A binder for this site on a sensory transduction regulator from Pseudonocardiaceae faces a mixed surface. Leucines and aromatic rings lie among hydroxyl groups, glutamates and exposed loop backbone, and the problem is to cover the greasy parts without stranding polar groups away from water.

Target sequence: MNTEAADTAELLSRAREALETYLEVHVDDDGALTFSHNGVPCVIQSTQLAEGLTVLSLTCVVGWDLPDDPAFAAKAAERAGQGLFGTLGVQHAERGLDLTLRYAFPAQGLEISALGTLLMLVVSTASQLRAELT

Starting minibinder, 92 residues: NREFVVRIKDIEELMRHFARQHKLFSEYANELIDKLDDLDDDDDDDDDERRELRRKLVAVLVVLDHFESQREGFSELYLQLFREERRERRRS

The two are predicted to dock like this:
Amino acid sequence: MNTEAADTAELLSRAREALETYLEVHVDDDGALTFSHNGVPCVIQSTQLAEGLTVLSLTCVVGWDLPDDPAFAAKAAERAGQGLFGTLGVQHAERGLDLTLRYAFPAQGLEISALGTLLMLVVSTASQLRAELT
Amino acid sequence: NREFVVRIKDIEELMRHFARQHKLFSEYANELIDKLDDLDDDDDDDDDERRELRRKLVAVLVVLDHFESQREGFSELYLQLFREERRERRRS
Repeated sequence: MNTEAADTAELLSRAREALETYLEVHVDDDGALTFSHNGVPCVIQSTQLAEGLTVLSLTCVVGWDLPDDPAFAAKAAERAGQGLFGTLGVQHAERGLDLTLRYAFPAQGLEISALGTLLMLVVSTASQLRAELT
Repeated sequence: NREFVVRIKDIEELMRHFARQHKLFSEYANELIDKLDDLDDDDDDDDDERRELRRKLVAVLVVLDHFESQREGFSELYLQLFREERRERRRS
């Protein structure tokens, strides 16, 4: 196992430990973490930008197959500008619009309690957005 | 499963963490700049390395800009929690 694979695996293990205080976490075949909170499916992946600079990426699927109309897209865009944690994106998909909340951050050296708090701030934001926009 | 409650100490640690990470990423950006400066004296043989270093530098600079925005968000949350704590003390 090379240093990059070991660093990303360790960081994902810490993220799992941090989140399991609050919710049940599953590990996919590729090592990514998956879980659900208040109906929002989420995935955590890890990417190394450089030696010692490893990033966790959290993606929350806020909504899917939503109406593909300009009024809804405008509402989502206005709401996206009001959030503190994560970037809300709107994507055209096969059967409508998908809404995702994405957040990436450097996690190496972060205390487990603070790591869990940050992840749950984003996950809670995603759940609130789902309640508001779907 | 435990109910999620935001603690001020966690926000303080996040603020310190992002400040520390900003410093590390800034130091890495400077290292990349120094390496690029060394390659500018060598011509065509270094084109692939120069391109890769430039790509990395752009990526790091984007991350540094993101860090500034996130630190501001944590500061706003910290102040909000601090004000709420003082208000509760005055009532009790």

Every structure and binding outcome here is computed, and none is measured. Each variant is built on the best design so far, the incumbent, and its substitutions carry forward only if it improves on that design.

## Position 11

In a word, the prediction for I to S at position 11 is worse. The isoleucine, in the binder's first helix, only grazes target T117 and L121, and serine makes no lasting contact. So little is lost that isoleucine may also matter for the binder's own packing.

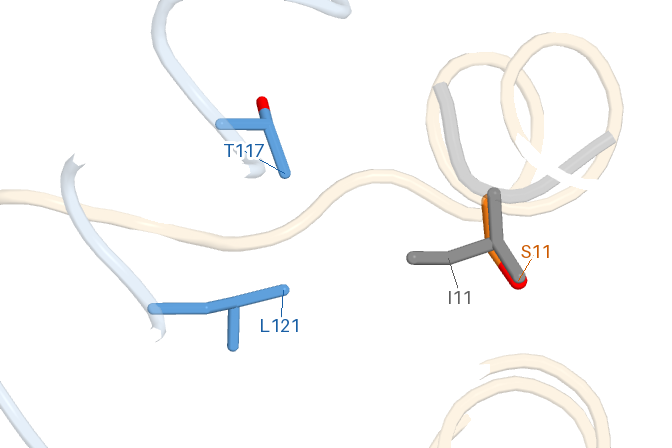
I to S at position 11, with the old side chain gray, the new one orange, and target T117 and L121 blue. The close-ups each come from a single predicted structure, whose polar contacts are dashed; the text goes by what most predictions agree on, which may be fewer bonds.

## Position 28

Applied to this binder, Y to V at position 28 is predicted to be neutral. The first-helix tyrosine rests against target A50 and L53, while the smaller valine reaches only L53. The A50 contact appears dispensable.

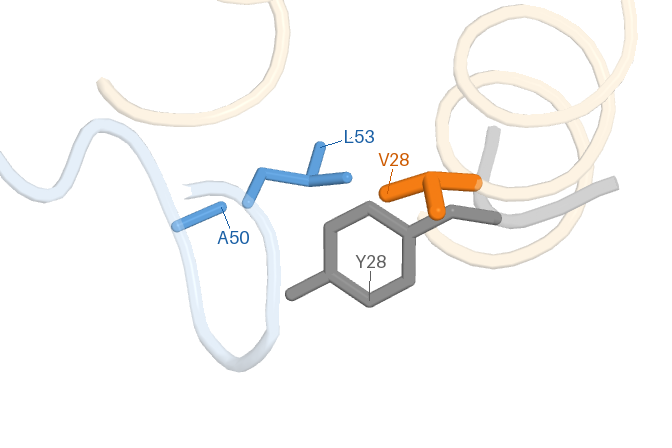
Y to V at position 28, beside target A50 and L53.

## Positions 4 and 13

Following F to Y at position 4 and E to N at position 13, the binder is expected to bind less tightly. F4, in its N-terminal loop, nestles among target Y22, T117, M120 and L121, whereas tyrosine keeps only Y22 and M120.

On the first helix, N13 replaces a like-charge encounter with target E111 with a hydrogen bond, but loses packing there and on A114. Binder H66 also gains target Y103. Either substitution could be responsible.

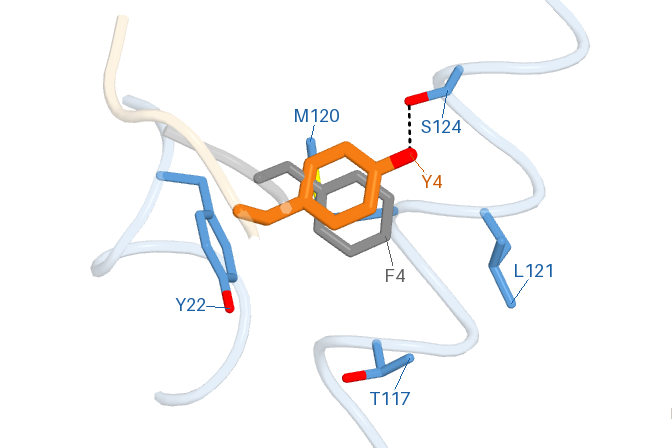
F to Y at position 4, among target Y22, T117, M120 and L121.

## Positions 11 and 17

Carrying I to Q at position 11 and H to M at position 17, the design is predicted to be a far weaker binder. The incumbent's first-helix H17 hydrogen-bonds to the backbone of target P106 and touches A107 and L110. Methionine cannot replace that bond, but the variant has no reliable modelled placement, so contacts cannot apportion the blame.

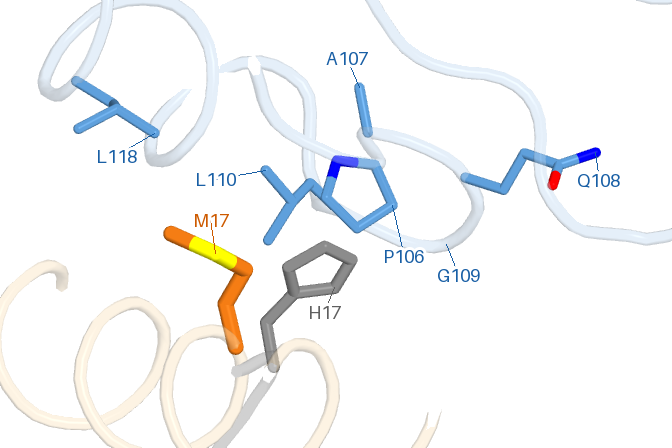
H to M at position 17, near target P106, A107 and L110.

## Positions 1 and 4

Once N to S at position 1 and F to T at position 4 are in the sequence, predicted affinity is lower. Binder S1 loses the hold on target Y22 and L23, including a backbone hydrogen bond. Binder T4 bonds to target S124 but retains only M120 of the ring's partners, and binder R2 releases target T21. The loop seems to loosen.

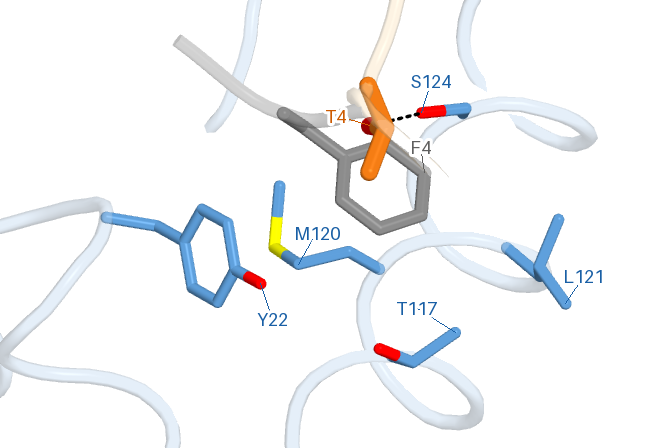
F to T at position 4, with target Y22, M120 and S124.

## Position 4

F to T at position 4, on its own, seems unfavorable to modelled binding. Threonine again keeps only target M120, and binder R2 again loses its backbone hydrogen bond to target T21. In this incumbent, the large nonpolar ring probably helps seat the neighboring loop.

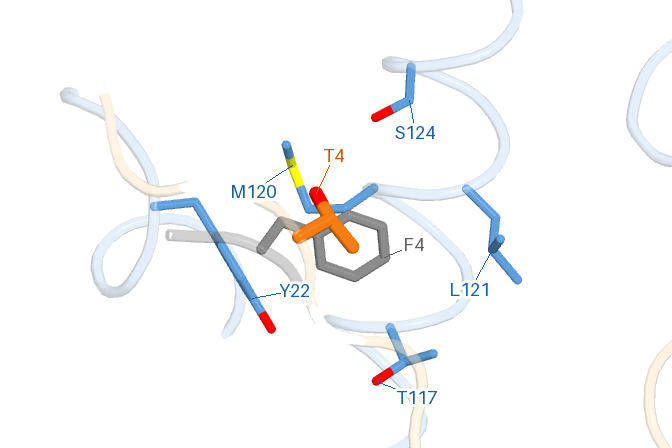
F to T at position 4, facing target Y22, T117, M120 and L121.

## Positions 3 and 4

My one-word summary of the prediction for E to Q at position 3 with F to I at position 4 is worse. Binder residue 3 merely brushes target Y22 either way. Isoleucine preserves most of the ring's packing but misses target L121, and binder R2 lets go of target T21. Hydrophobicity alone may not reproduce the ring's fit.

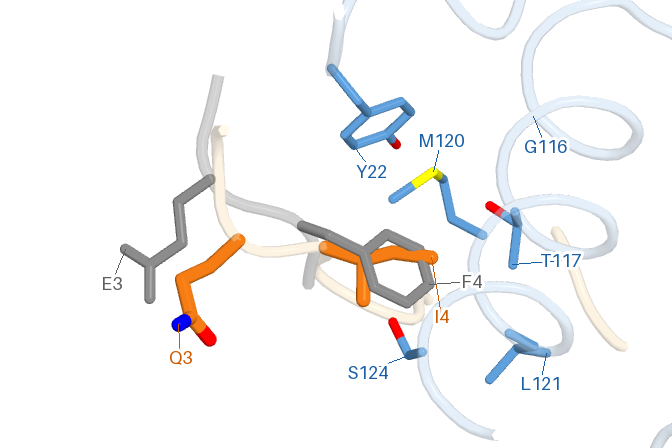
E to Q at position 3 and F to I at position 4, near target Y22, M120 and L121.

## Position 7

In this binder, R to E at position 7 is predicted to be neutral. The loop arginine skims target S113, and glutamate finds no steady partner. Even a charge reversal seems tolerable at this fringe.

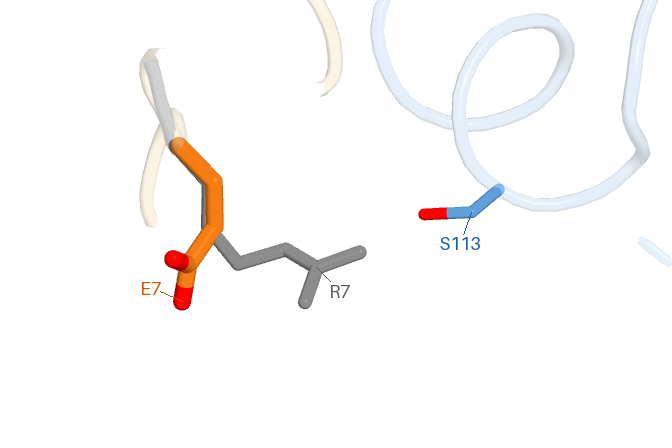
R to E at position 7, beside target S113.

## Positions 63 and 70

After V to T at position 63 and Q to K at position 70, the binder is expected to hold about as tightly as the incumbent. Both sit in the second helix, where residue 63 stays at the edge of target L49. Lysine still lies against target Y103 but trades a hydrogen bond with it for one to the A104 backbone, plausibly an even exchange.

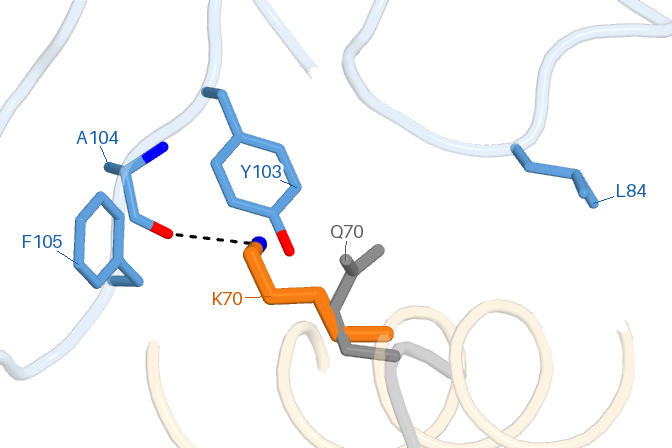
Q to K at position 70, with target Y103 and A104.

## Position 28 again

With Y to R at position 28, predicted binding is little different from the incumbent's. Arginine gives up target A50, keeps L53 and reaches E51, bonding to its backbone. Binder L24 also settles against target L53. As with valine, the ring proves replaceable in the model.

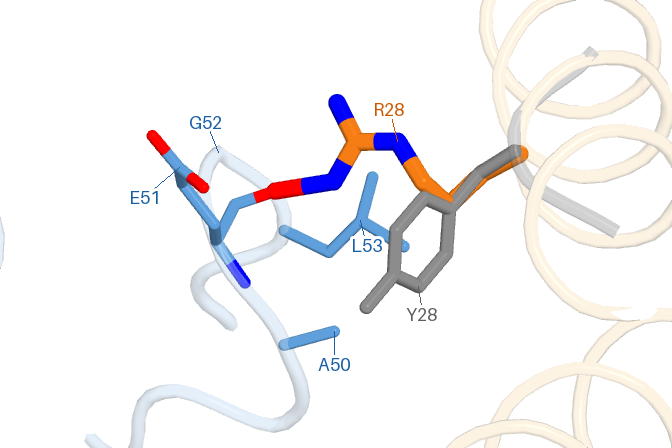
Y to R at position 28, near target A50, E51 and L53.

## Positions 21 and 59

Once Q to N at position 21 and A to L at position 59 are in place, computed affinity is higher. The shorter N21, on the first helix, still touches target P106 but loses a hydrogen bond to the Q108 backbone. On the second helix, where alanine made no steady contact, leucine reaches target T47, L49 and V55. Binder F25 gains target V55, and binder Y28 meets target L49 and bonds to its backbone.

Fuller coverage of these largely nonpolar strand residues is the likely explanation, though neither substitution is tested alone. Both enter the new incumbent.

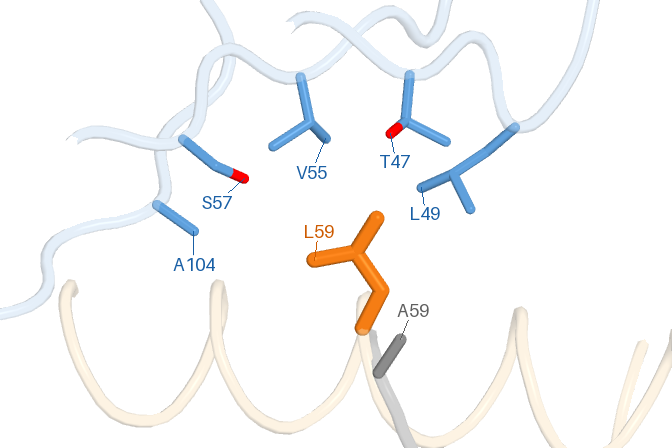
A to L at position 59, with the old binder laid onto the new pose near target T47, L49 and V55.

## Positions 4 and 10

F to I at position 4 with D to N at position 10 appears inconsequential for predicted binding. Isoleucine now has no stable contact. First-helix N10 keeps aspartate's hydrogen bonds to target S113 and T117 and adds one to the S113 backbone, while binder Q70 gains a backbone bond to target L84. These may compensate, or this incumbent may depend less on its loop.

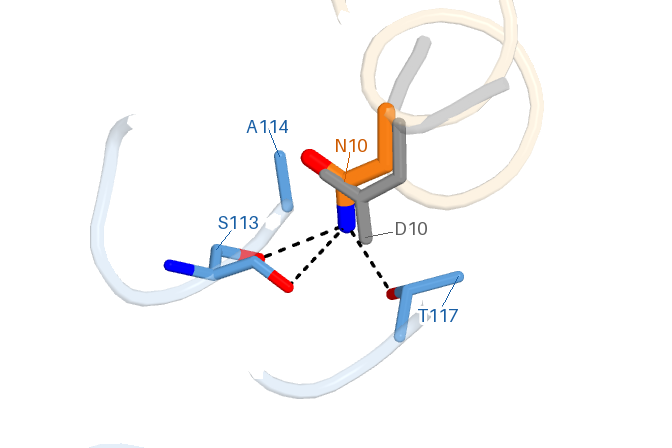
D to N at position 10, against target S113, A114 and T117.

## Positions 20 and 24

For R to V at position 20 and L to H at position 24, the computed verdict is neutral. Both are peripheral first-helix positions: valine drops a glancing contact with target G109, and histidine grazes target L53 as leucine did. Binder Q70 switches its hydrogen bond from target Y103 to the L84 backbone.

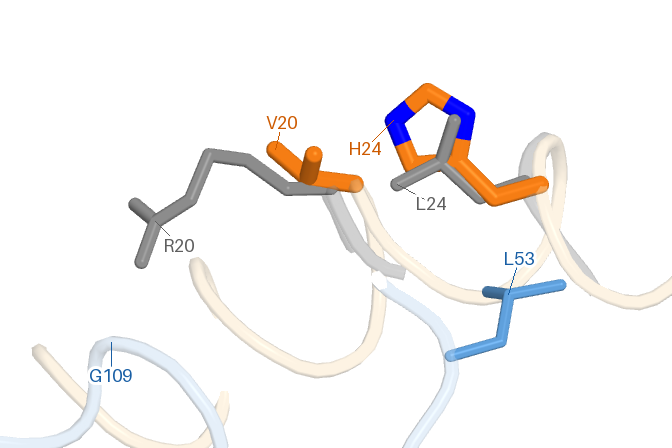
R to V at position 20 and L to H at position 24, with target G109 and L53.

## Positions 4 and 70

Applied together, F to N at position 4 and Q to Y at position 70 are predicted to be detrimental. Asparagine exchanges the ring's packing for a hydrogen bond to target S124. Tyrosine stays against target Y103 but loses the bond to it and the contact with F85. New packing elsewhere, including binder E72 on target L84, apparently cannot make up the difference.

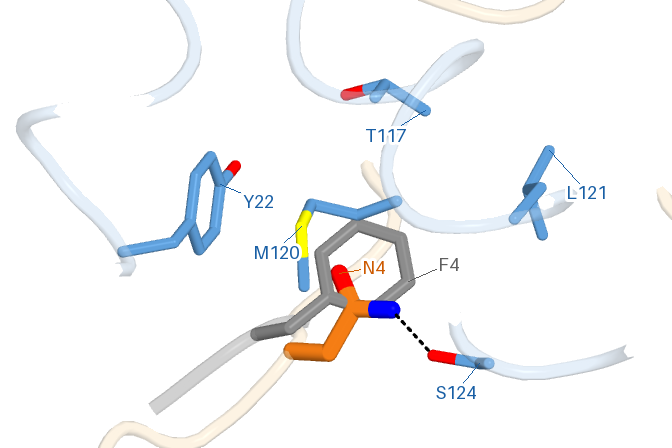
F to N at position 4, near target Y22, M120 and S124.

## Positions 13 and 17

Following E to K at position 13 and H to L at position 17, the binder is expected to bind far less tightly. Lysine forms a salt bridge with target E111, though it leaves L110. Leucine keeps touching target L110 but cannot bond to the P106 backbone. Both variants lacking binder H17 fare very badly, which points to that bond without isolating it.

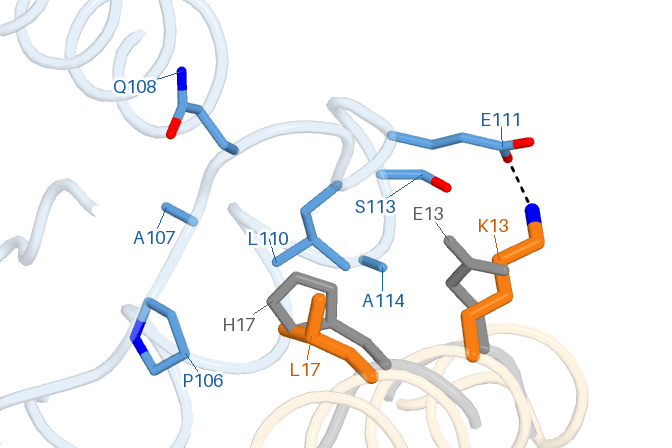
E to K at position 13 and H to L at position 17, beside target P106, L110 and E111.

## Position 77

Carrying L to G at position 77, the design is modelled as a weaker binder. The second-helix leucine covers target F85 and L121, and glycine covers neither. Binder Q70 also loses its bond to target Y103. Lost hydrophobic burial is the probable cost, perhaps compounded by glycine's tendency to loosen helices.

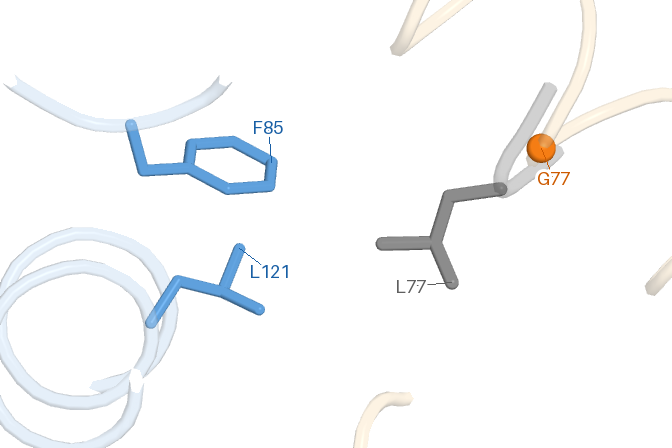
L to G at position 77, facing target F85 and L121.

## Positions 2 and 4

With R to T at position 2 and F to S at position 4 in the sequence, predicted affinity is essentially unchanged. Yet both residues disengage, giving up the backbone bond to target T21 and all the ring's packing. The contacts do not explain this tolerance, which cautions against calling binder F4 essential.

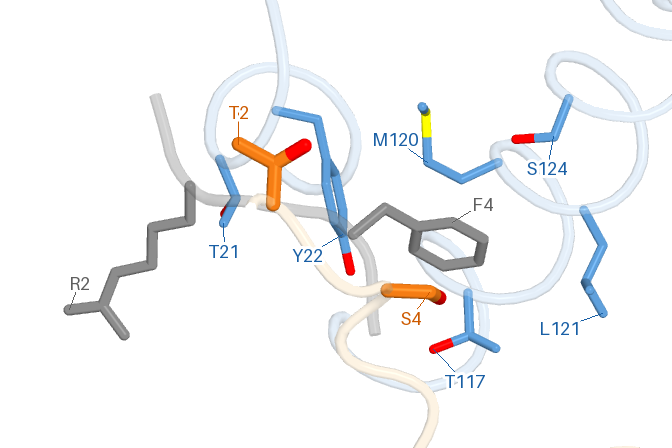
R to T at position 2 and F to S at position 4, near target T21, Y22 and M120.

## Position 70

Placed in the incumbent, Q to S at position 70 seems favorable to predicted binding. Serine keeps the contact with target F85 and the hydrogen bond to Y103, though it no longer lies against that ring. Binder S69 and E72 now meet target L84, with S69 bonding to its backbone. A shorter side chain may let the helix settle closer, and the substitution is kept.

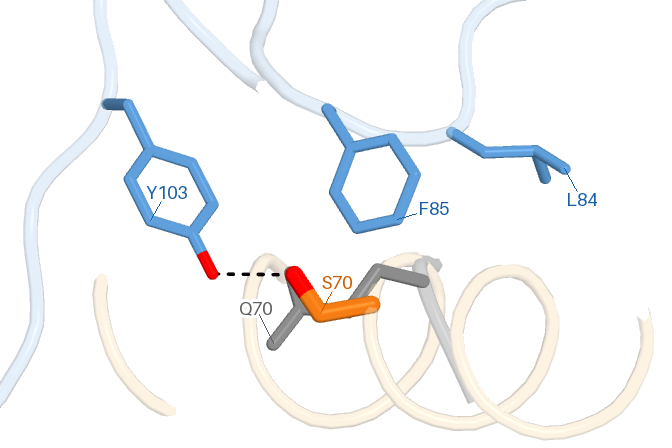
Q to S at position 70, among target L84, F85 and Y103.

## Position 22

Summed up in a word, H to Q at position 22 is neutral in the prediction. Neither side chain steadily engages the target from this first-helix position, so there is probably little to gain or lose.

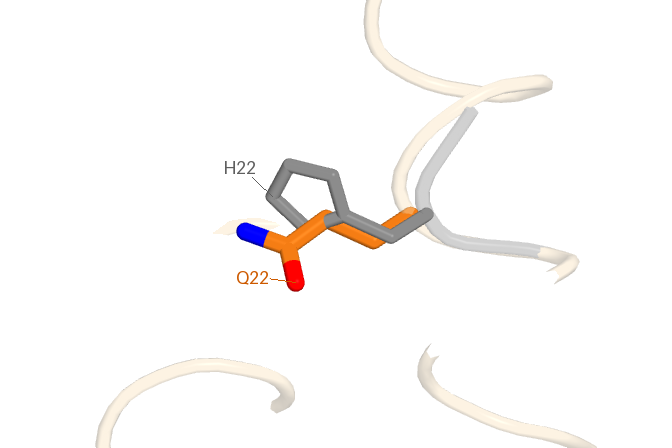
H to Q at position 22, with no target residue close enough to draw.

## What this target asks for

The best design carries Q to N at position 21, A to L at position 59 and Q to S at position 70. It has a confidently modelled interface and is predicted to bind far better than the start.

Final sequence: NREFVVRIKDIEELMRHFARNHKLFSEYANELIDKLDDLDDDDDDDDDERRELRRKLVLVLVVLDHFESSREGFSELYLQLFREERRERRRS

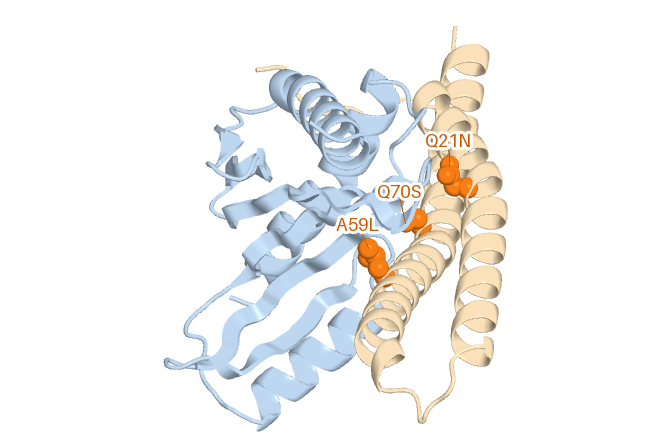
The final complex, with the target pale blue, the binder pale orange and the changed side chains as orange spheres.

The predictions favor broad nonpolar coverage from both helices. Binder L14, F18 and F74 gather around target L118, binder L77 covers target F85 and L121, and binder F25 and L59 cover the strands around target L49. Isoleucine is preferred to serine at binder position 11, despite its slight contact. Phenylalanine is the safest choice at position 4, although some variants of the improved binder manage without it.

Among polar contacts, the models favor histidine at binder position 17 for the target's P106 backbone, aspartate or asparagine at 10 for target S113 and T117, and a small serine at 70 for target Y103. Binder positions 7, 20, 22, 24, 28 and 63 tolerate the changes tried. The predictions argue against stripping the side chain from position 77, or giving up the histidine's backbone hydrogen bond, even with a new salt bridge nearby.